# Side-chain swaps in a minibinder against a Cav p 2.0101-like lipocalin

The surface covered by this binder was a stretch of β-sheet on a Cav p 2.0101-like lipocalin from Muridae, rich in aromatic residues and dotted with lysines, together with nearby loops and the end of a helix. The 83-residue binder laid its second helix across the sheet, with its first helix alongside.

Target sequence: MEALWLALVFTWICSRSGSNGQLNVTQISGDWHTIAIAATEIDVITDDGLLKLFFRHLECSKQCKEIILTFYGEVDEECEKFEVKAQNRYLDWFTFTYSGDRYFKIKYVSSASMIIFGYYLKDELYSKYVFILLGKGNSVSEADQQKFTDAYNSIGMSKENVRYLLDKDICPK

Starting binder: MRRLRKIFRRVVRKTRRAIRSGELAQLNLAKEDLEVVYAKLLEARETADEAERRVIERQLAEIEELKEEVEEAIARAEAEQAQ

The predicted pose of the binder on its target:
Amino acid sequence: MEALWLALVFTWICSRSGSNGQLNVTQISGDWHTIAIAATEIDVITDDGLLKLFFRHLECSKQCKEIILTFYGEVDEECEKFEVKAQNRYLDWFTFTYSGDRYFKIKYVSSASMIIFGYYLKDELYSKYVFILLGKGNSVSEADQQKFTDAYNSIGMSKENVRYLLDKDICPK
Amino acid sequence: MRRLRKIFRRVVRKTRRAIRSGELAQLNLAKEDLEVVYAKLLEARETADEAERRVIERQLAEIEELKEEVEEAIARAEAEQAQ
């Protein structure tokens, strides 16, 4: 009786985990490093770009209703550390403040890689988008690279929208 | 409120264009845009007065309908690619 009931509850949770908020803290929390970023507007991820972000850590709290993001931004070739709290607002969207309001969702996460989709408004006129590929190490598998390529292609981005940033990460470990 | 209303109108127009075009990339973007605007409207509703709340409730309902239309359009476009 109890074993069957637990199996039914577990099955129900697994069936609903496709796009719902069942975020496994083990999958998301941990040390992460920026591998690549794709952006509709390349200027935000080059040189002193506002979204040229070098991630270090994500930490879930309140069962991932909140995520603390730790990353460096680069201004004038100097690294500045940010710790920002993102809150789950609607469905799988998180919001946080970083030079304005930012929205993001986690599109994919595995033991080795994560893909974040970000959204912002430029000049209140145009929606702009960013994909961030995070890795546990200094590289990702060919399969995970393909997932990243498929993600940014799905909204019409191409190779010209991408910057690989490991060689540019001069910020503290 | 004025900024959010501009964003709402722009997203609705872009979404209707995406539905007419049937292009998967445009439809995928429209889905994301609708979800973000919905989230912004929910937050605005928390502090809205009664008149503003009524406007927001109509906008939320319109986004819900559009999201269903977008998802149907995505399904059609994906079915055509499988052919």
């Amino acid at each position: 009786m109890e074993a069957l009931w637990l199996a039914l509850v577990f099955t129900w949770i697994c069936s609903r985990s496709g796009s719902n908020g069942q975020l496994n803290v083990t999958q998301i929390s941990g040390d992460w490093h920026t591998i690549a970023i794709a952006a509709t507007e390349i200027d935000v991820i080059t040189d002193d770009g506002l979204l040229k972000l070098f991630f270090r850590h994500l930490e879930c709290s309140k069962q991932c209703k909140e995520i603390i993001l730790t990353f460096y931004g680069e201004v004038d070739e100097e690294c500045e550390k940010f710790e920002v709290k993102a809150q789950n607002r609607y469905l799988d969207w998180f919001t946080f403040t970083y030079s304005g309001d930012r929205y993001f969702k986690i599109k994919y996460v595995s033991s080795a890689s994560m893909i974040i989709f970000g959204y912002y408004l430029k000049d209140e006129l145009y929606s702009k988008y960013v994909f961030i590929l995070l890795g546990k190490g200094n590289s990702v598998s060919e399969a995970d690279q393909q997932k990243f390529t498929d993600a940014y292609n799905s909204i019409g981005m191409s190779k010209e929208n991408v910057r690989y940033l490991l060689d540019k990460d001069i910020c503290p470990k | 409120m004025r900024r959010l209303r501009k964003i709402f109108r722009r997203v609705v127009r872009k979404t209707r264009r995406a539905i007419r075009s049937g292009e998967l990339a445009q439809l995928n973007l429209a889905k994301e845009d609708l979800e973000v605007v919905y989230a912004k409207l929910l937050e605005a509703r928390e502090t809205a007065d009664e008149a503003e709340r009524r406007v927001i409730e109509r906008q939320l309902a319109e986004i819900e309908e559009l999201k269903e239309e977008v998802e149907e359009a995505i399904a059609r476009a994906e079915a055509e690619q499988a052919q």

All structures and outcomes here were computed, and none was measured. Each step made swaps in the current lead, the best binder up to that point.

## Step 1: lysine 14 to glycine, valine 36 to alanine, alanine 39 to proline

On this prediction, these swaps would make binding far weaker, and they were dropped. Lys14, in the first helix, had hydrogen-bonded to target Tyr129. In the second, Val36 had rested against target Trp93, Tyr103 and Tyr119, and Ala39 against Tyr90. The variant could not be placed reliably. Glycine and proline both tend to destabilize a helix midway, though no single swap could be blamed.

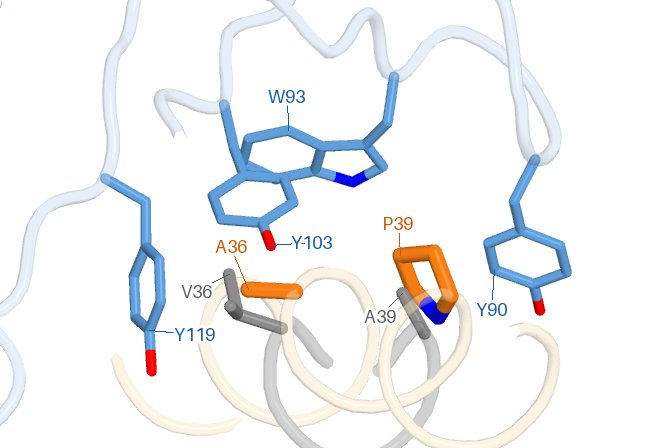
Valine 36 to alanine and alanine 39 to proline near Tyr90, Trp93, Tyr103 and Tyr119, with old side chains gray, new ones orange and target residues blue. In every panel, a dashed line is a polar contact in that particular model; the text follows the consensus of the predictions, so the two can differ.

## Step 2: arginine 3 to tryptophan, leucine 24 to phenylalanine, glutamate 43 to tyrosine

What this trio produced was weaker predicted binding, so the lead stood. Near the binder's N-terminus, Trp3 gave up arginine's salt bridge to target Glu124. On the second helix, Phe24 only grazed target Ser154, as leucine had, while Tyr43 settled against target Arg89. The new packing may not have repaid the lost charge pair.

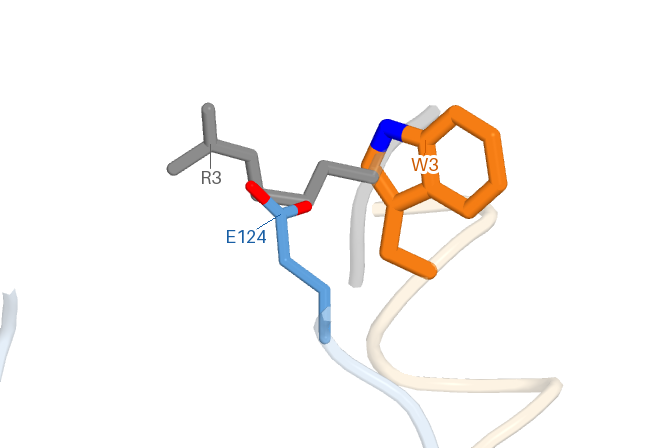
Arginine 3 to tryptophan beside target Glu124.

## Step 3: valine 36 to tyrosine

Predicted affinity was lower than the current lead's, and valine stayed. Tyrosine met the same target rings, Trp93, Tyr103 and Tyr119. New hydrogen bonds formed elsewhere, but binder Glu32 lost its packing on Trp93 and Glu35 its hydrogen bond to it. The larger ring probably displaced its neighbors.

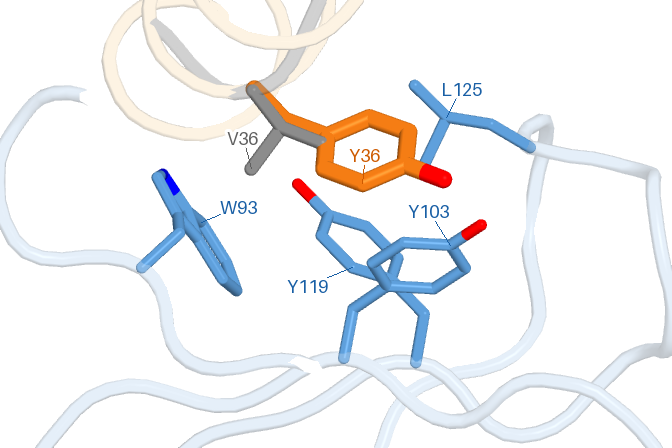
Valine 36 to tyrosine among target Trp93, Tyr103 and Tyr119, with the old binder laid onto the new pose.

## Step 4: alanine 25 to methionine, glutamate 35 to isoleucine, lysine 40 to phenylalanine

Against the current lead, this variant was predicted to bind far more weakly and was discarded. Along the second helix, Ala25 had touched target Ile155 and Lys40 target Tyr103. Glu35 had lain against target Tyr90, Leu91 and Trp93, hydrogen-bonding to Trp93 and pairing with Lys105. Isoleucine could make neither polar bond, one possible reason that no dependable pose emerged.

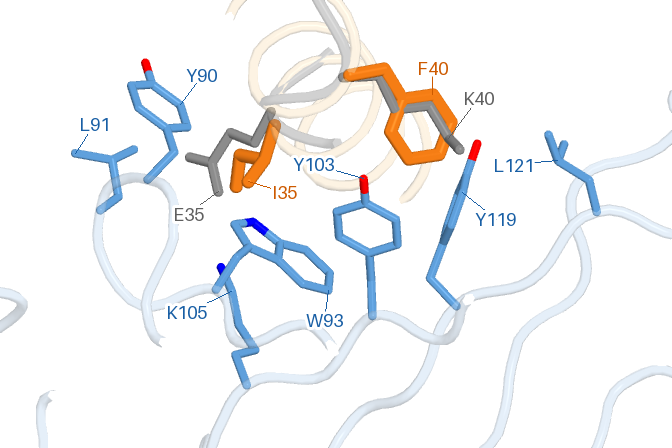
Glutamate 35 to isoleucine and lysine 40 to phenylalanine near target Trp93, Tyr103 and Lys105, with the variant laid onto the earlier pose.

## Step 5: lysine 14 to asparagine, leucine 29 to methionine, glutamate 32 to aspartate

By the model's reckoning, this was a weaker binder, and the lead was unchanged. Asn14 lost lysine's hydrogen bond to target Tyr129, while Met29, on the second helix, kept leucine's packing on target Tyr129 and Ile155. A turn along, Glu32 had bridged target Lys105 and Lys107, but aspartate reached only Lys105. Either shortened side chain could have contributed.

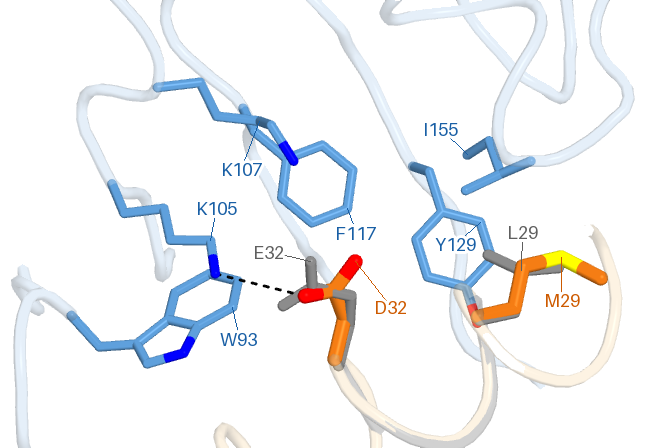
Glutamate 32 to aspartate and leucine 29 to methionine near target Lys105, Lys107, Tyr129 and Ile155.

## Step 6: glutamate 32 to leucine

This swap seemed to hurt predicted binding and was not kept. Leucine still lay against target Phe117, but lost Trp93 and the salt bridges to Lys105 and Lys107, and the binder shifted. Those lysines apparently needed an acidic partner.

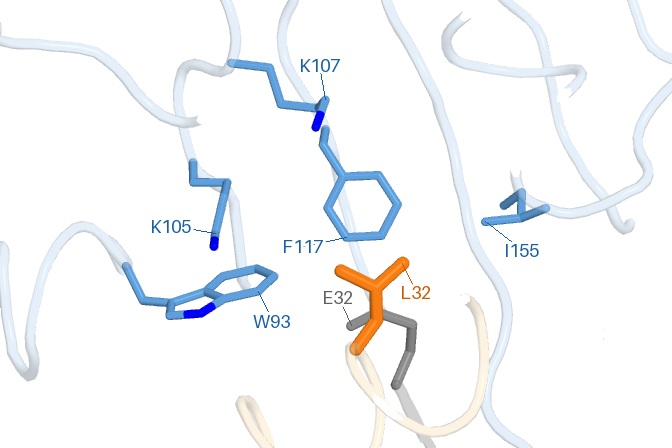
Glutamate 32 to leucine beside target Trp93, Lys105, Lys107 and Phe117.

## Step 7: aspartate 33 to serine

On this prediction, serine would weaken binding, so aspartate remained. Serine preserved this second-helix position's hydrogen bond to target Tyr129, but not its packing on the ring. The binder moved, gaining contacts with target Tyr90 while its Lys14 let go of Tyr129 and its Glu32 of Trp93. Aspartate may have helped hold the helix in register.

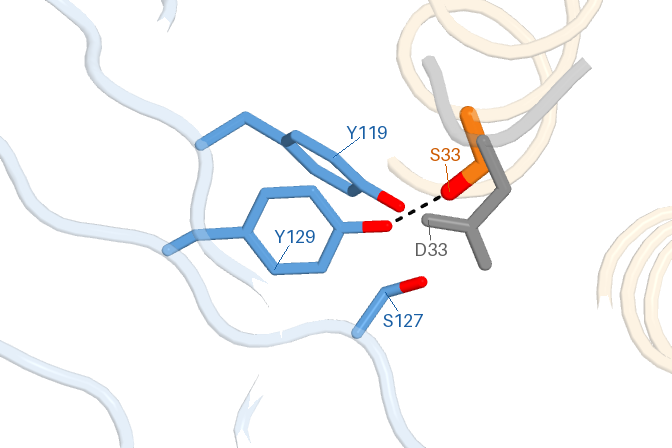
Aspartate 33 to serine near target Tyr119, Ser127 and Tyr129.

## Step 8: glutamate 35 to leucine

Leucine produced much weaker predicted binding and was set aside. With glutamate's bonds to target Trp93 and Lys105 no longer possible, the model found no convincing placement. Glu35 had sat near the like charge of target Asp92, yet its polar bonds seemed to outweigh that cost.

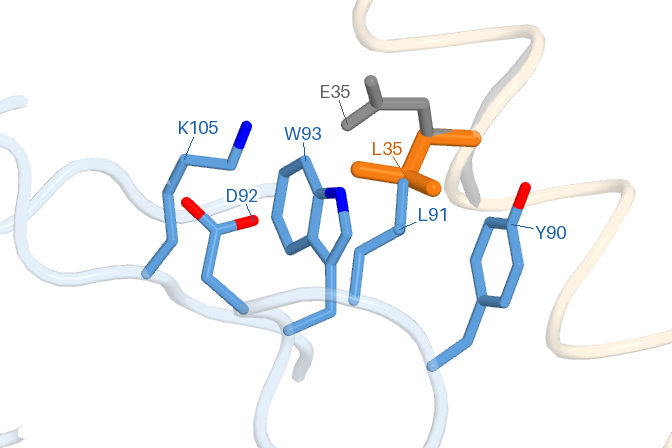
Glutamate 35 to leucine near target Asp92, Trp93 and Lys105, with the variant laid onto the earlier pose.

## Step 9: alanine 25 to phenylalanine

Computed affinity fell below the current lead's, and alanine stayed. Where alanine had touched only target Ile155, the ring spread over Ser154, Ile155 and Gly156 at the end of the target's helix. The contacts did not explain the decline.

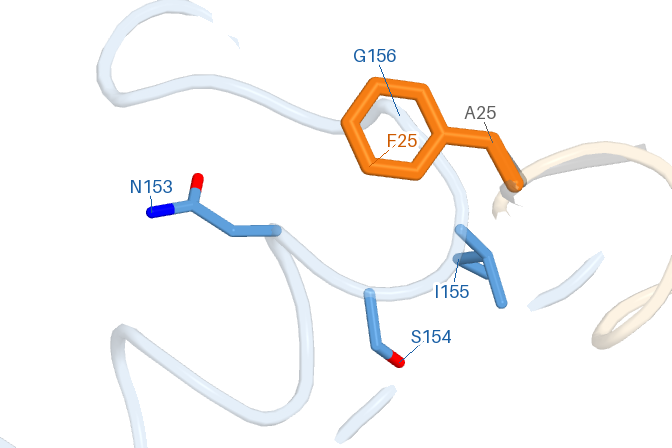
Alanine 25 to phenylalanine against target Ser154, Ile155 and Gly156.

## Step 10: glutamate 35 to tyrosine, valine 36 to isoleucine, leucine 42 to tryptophan

Beside the current lead, this variant was far weaker in the prediction and went no further. Its pose was too uncertain to read. The swaps removed the acid facing target Lys105, and added bulk where Val36 had met the target's aromatic cluster and Leu42, further along the helix, had met Tyr90. Their effects could not be separated.

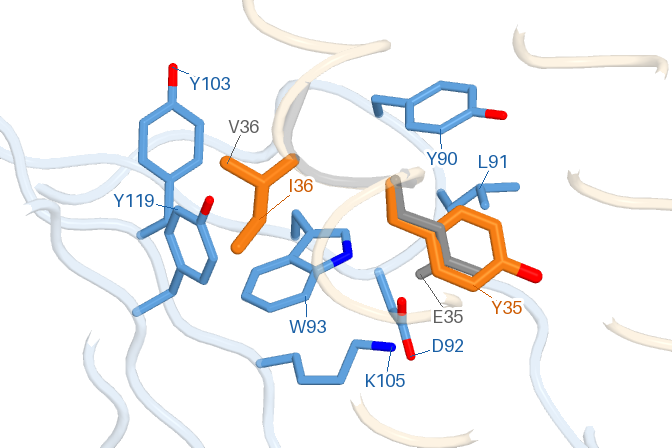
Glutamate 35 to tyrosine and valine 36 to isoleucine near target Tyr90, Trp93 and Lys105, with the variant laid onto the earlier pose.

## Step 11: arginine 3 to glutamate, glutamate 32 to glutamine, glutamate 43 to leucine

The model reckoned this a much weaker binder, and the lead stood. No trustworthy pose was found. Glu3 would have faced target Glu124 with a like charge, and neutral Gln32 could not form salt bridges with target Lys105 and Lys107. Glu43 had only skimmed the target, so the other changes seemed likelier causes.

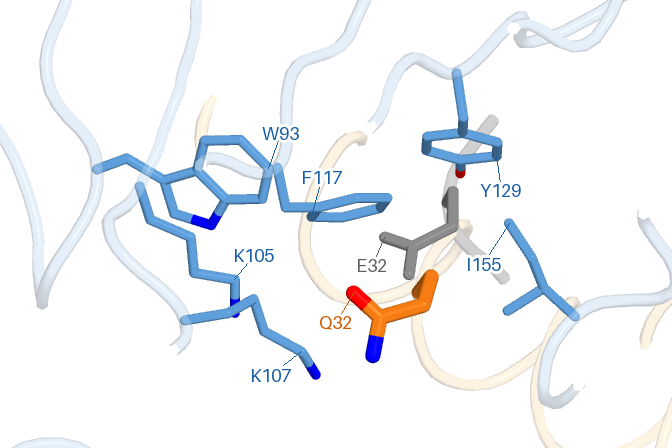
Glutamate 32 to glutamine near target Trp93, Lys105 and Lys107.

## Step 12: arginine 3 to glutamate, arginine 10 to methionine, alanine 39 to phenylalanine

Together these appeared to harm predicted binding, and none was kept. Glu3 sat near target Glu124, turning attraction into likely repulsion. In the same helix, Met10 lay against target Leu125 and Tyr126 but lost arginine's hydrogen bond to the Leu125 backbone. Phe39 reached beyond target Tyr90 to Arg89, Thr95 and Tyr103, although the first-helix losses could have masked any benefit.

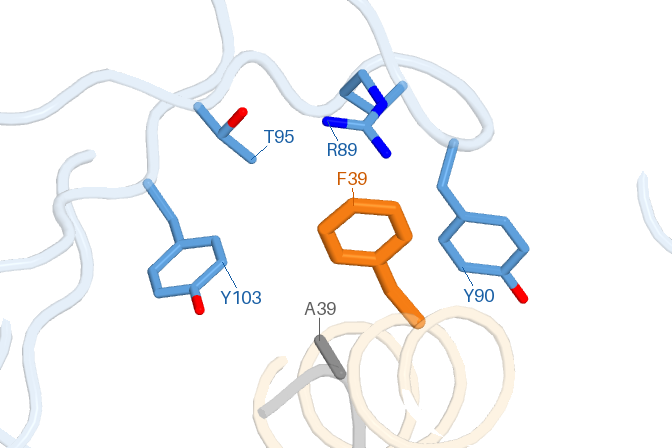
Alanine 39 to phenylalanine among target Arg89, Tyr90, Thr95 and Tyr103.

## Step 13: glutamate 35 to valine

On this prediction, valine would make binding weaker, so glutamate stayed. Valine held on to target Tyr90 and Leu91 but lost Trp93 and Lys105, and binder Glu32 parted from target Lys107. Hydrophobic contact apparently could not replace the carboxylate. Why valine fared less badly than leucine was unclear.

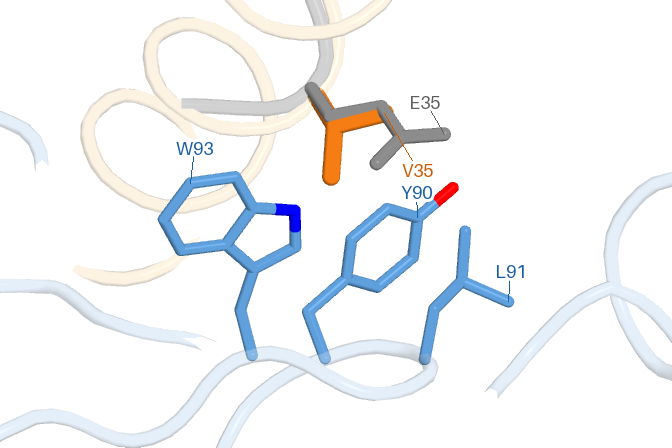
Glutamate 35 to valine near target Tyr90, Leu91 and Trp93, with the old binder laid onto the new pose.

## Step 14: alanine 39 to threonine

Threonine produced tighter predicted binding, and this variant became the current lead. Alanine had touched only target Tyr90, whereas threonine also reached Arg89 and Tyr103, and binder Glu43 gained a hydrogen bond to Tyr103. The modest enlargement probably filled spare room without disturbing existing bonds.

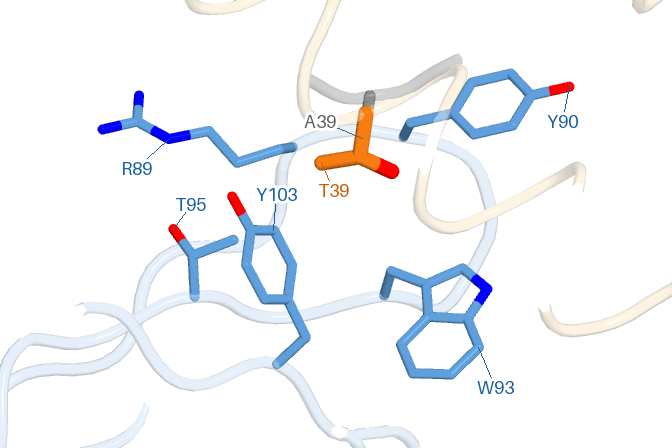
Alanine 39 to threonine among target Arg89, Tyr90 and Tyr103.

## Step 15: isoleucine 7 to valine, alanine 25 to proline, lysine 40 to methionine

Predicted affinity was higher than that of the Thr39 lead, and all three swaps were carried forward. Val7, in the first helix, kept target Leu121 and added Leu125. Pro25 touched target Ile155 as alanine had, and sat near the start of its helix, where proline is more easily tolerated. Met40 extended lysine's contact with target Tyr103 to Tyr119 and Leu121, a patch suited to a flexible, nonpolar chain. Binder Glu43 lost its new hydrogen bond. No swap was tested alone, so the credit belonged to the set.

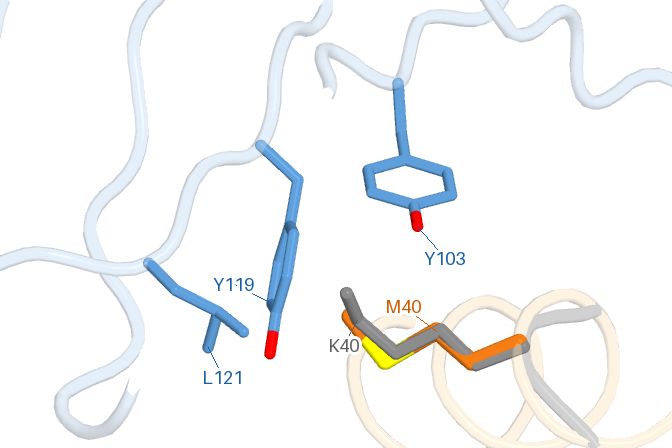
Lysine 40 to methionine against target Tyr103, Tyr119 and Leu121.

## Step 16: glutamate 35 to glutamine

Against the current lead, glutamine was predicted to bind far more weakly and was not adopted. It hydrogen-bonded to target Trp93 and Lys105, but lacked the salt bridge and the packing on Tyr90 and Leu91. Binder Val7, Tyr38 and Thr39 also lost contacts. Since glutamine nearly matches glutamate in shape, the charge itself seemed to matter.

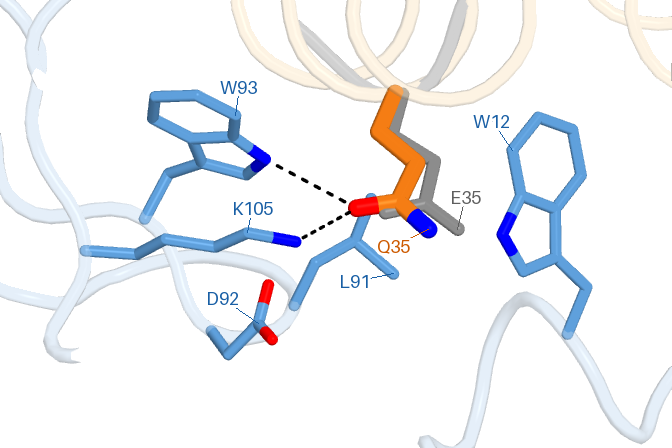
Glutamate 35 to glutamine near target Asp92, Trp93 and Lys105, with the old binder laid onto the new pose.

## What this target wants from a binder

The best design was the lead from step 15, carrying Val7, Pro25, Thr39 and Met40. It was predicted to bind far better than the start, with a confidently modelled interface.

Final binder: MRRLRKVFRRVVRKTRRAIRSGELPQLNLAKEDLEVVYTMLLEARETADEAERRVIERQLAEIEELKEEVEEAIARAEAEQAQ

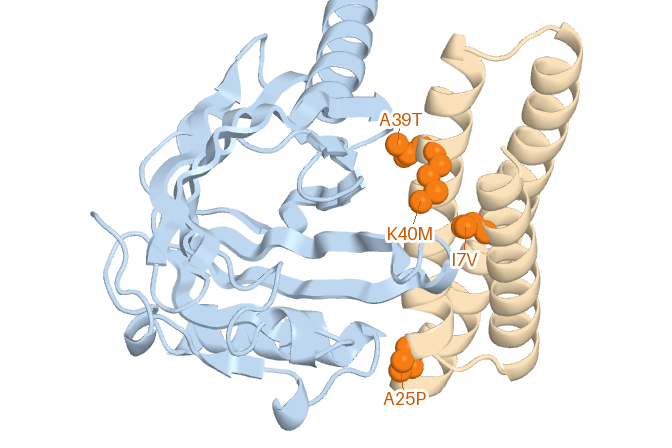
The final complex, with the target pale blue, the binder pale orange and side chains that differ from the start as orange spheres.

The predictions favored a second helix anchored by glutamates at 32 and 35, facing target Lys105, Lys107 and Trp93. Every replacement tried at 35 fared worse, as did every variant altered at 32. They also favored Asp33 against target Tyr129 and a compact valine at 36 among the target's rings.

Gains came around that core, from threonine at 39 and from the combination of valine at 7, proline at 25 and nonpolar methionine at 40. Keeping the first helix's Arg3 and Lys14, opposite target Glu124 and Tyr129, looked prudent, though they were only changed alongside other residues.

The predictions argued against neutralizing the central acids, against large aromatics at 25 or 36, and, less directly, against an acid at 3 or helix breakers in mid-helix. Added packing was favored only in designs that kept the central salt bridges intact.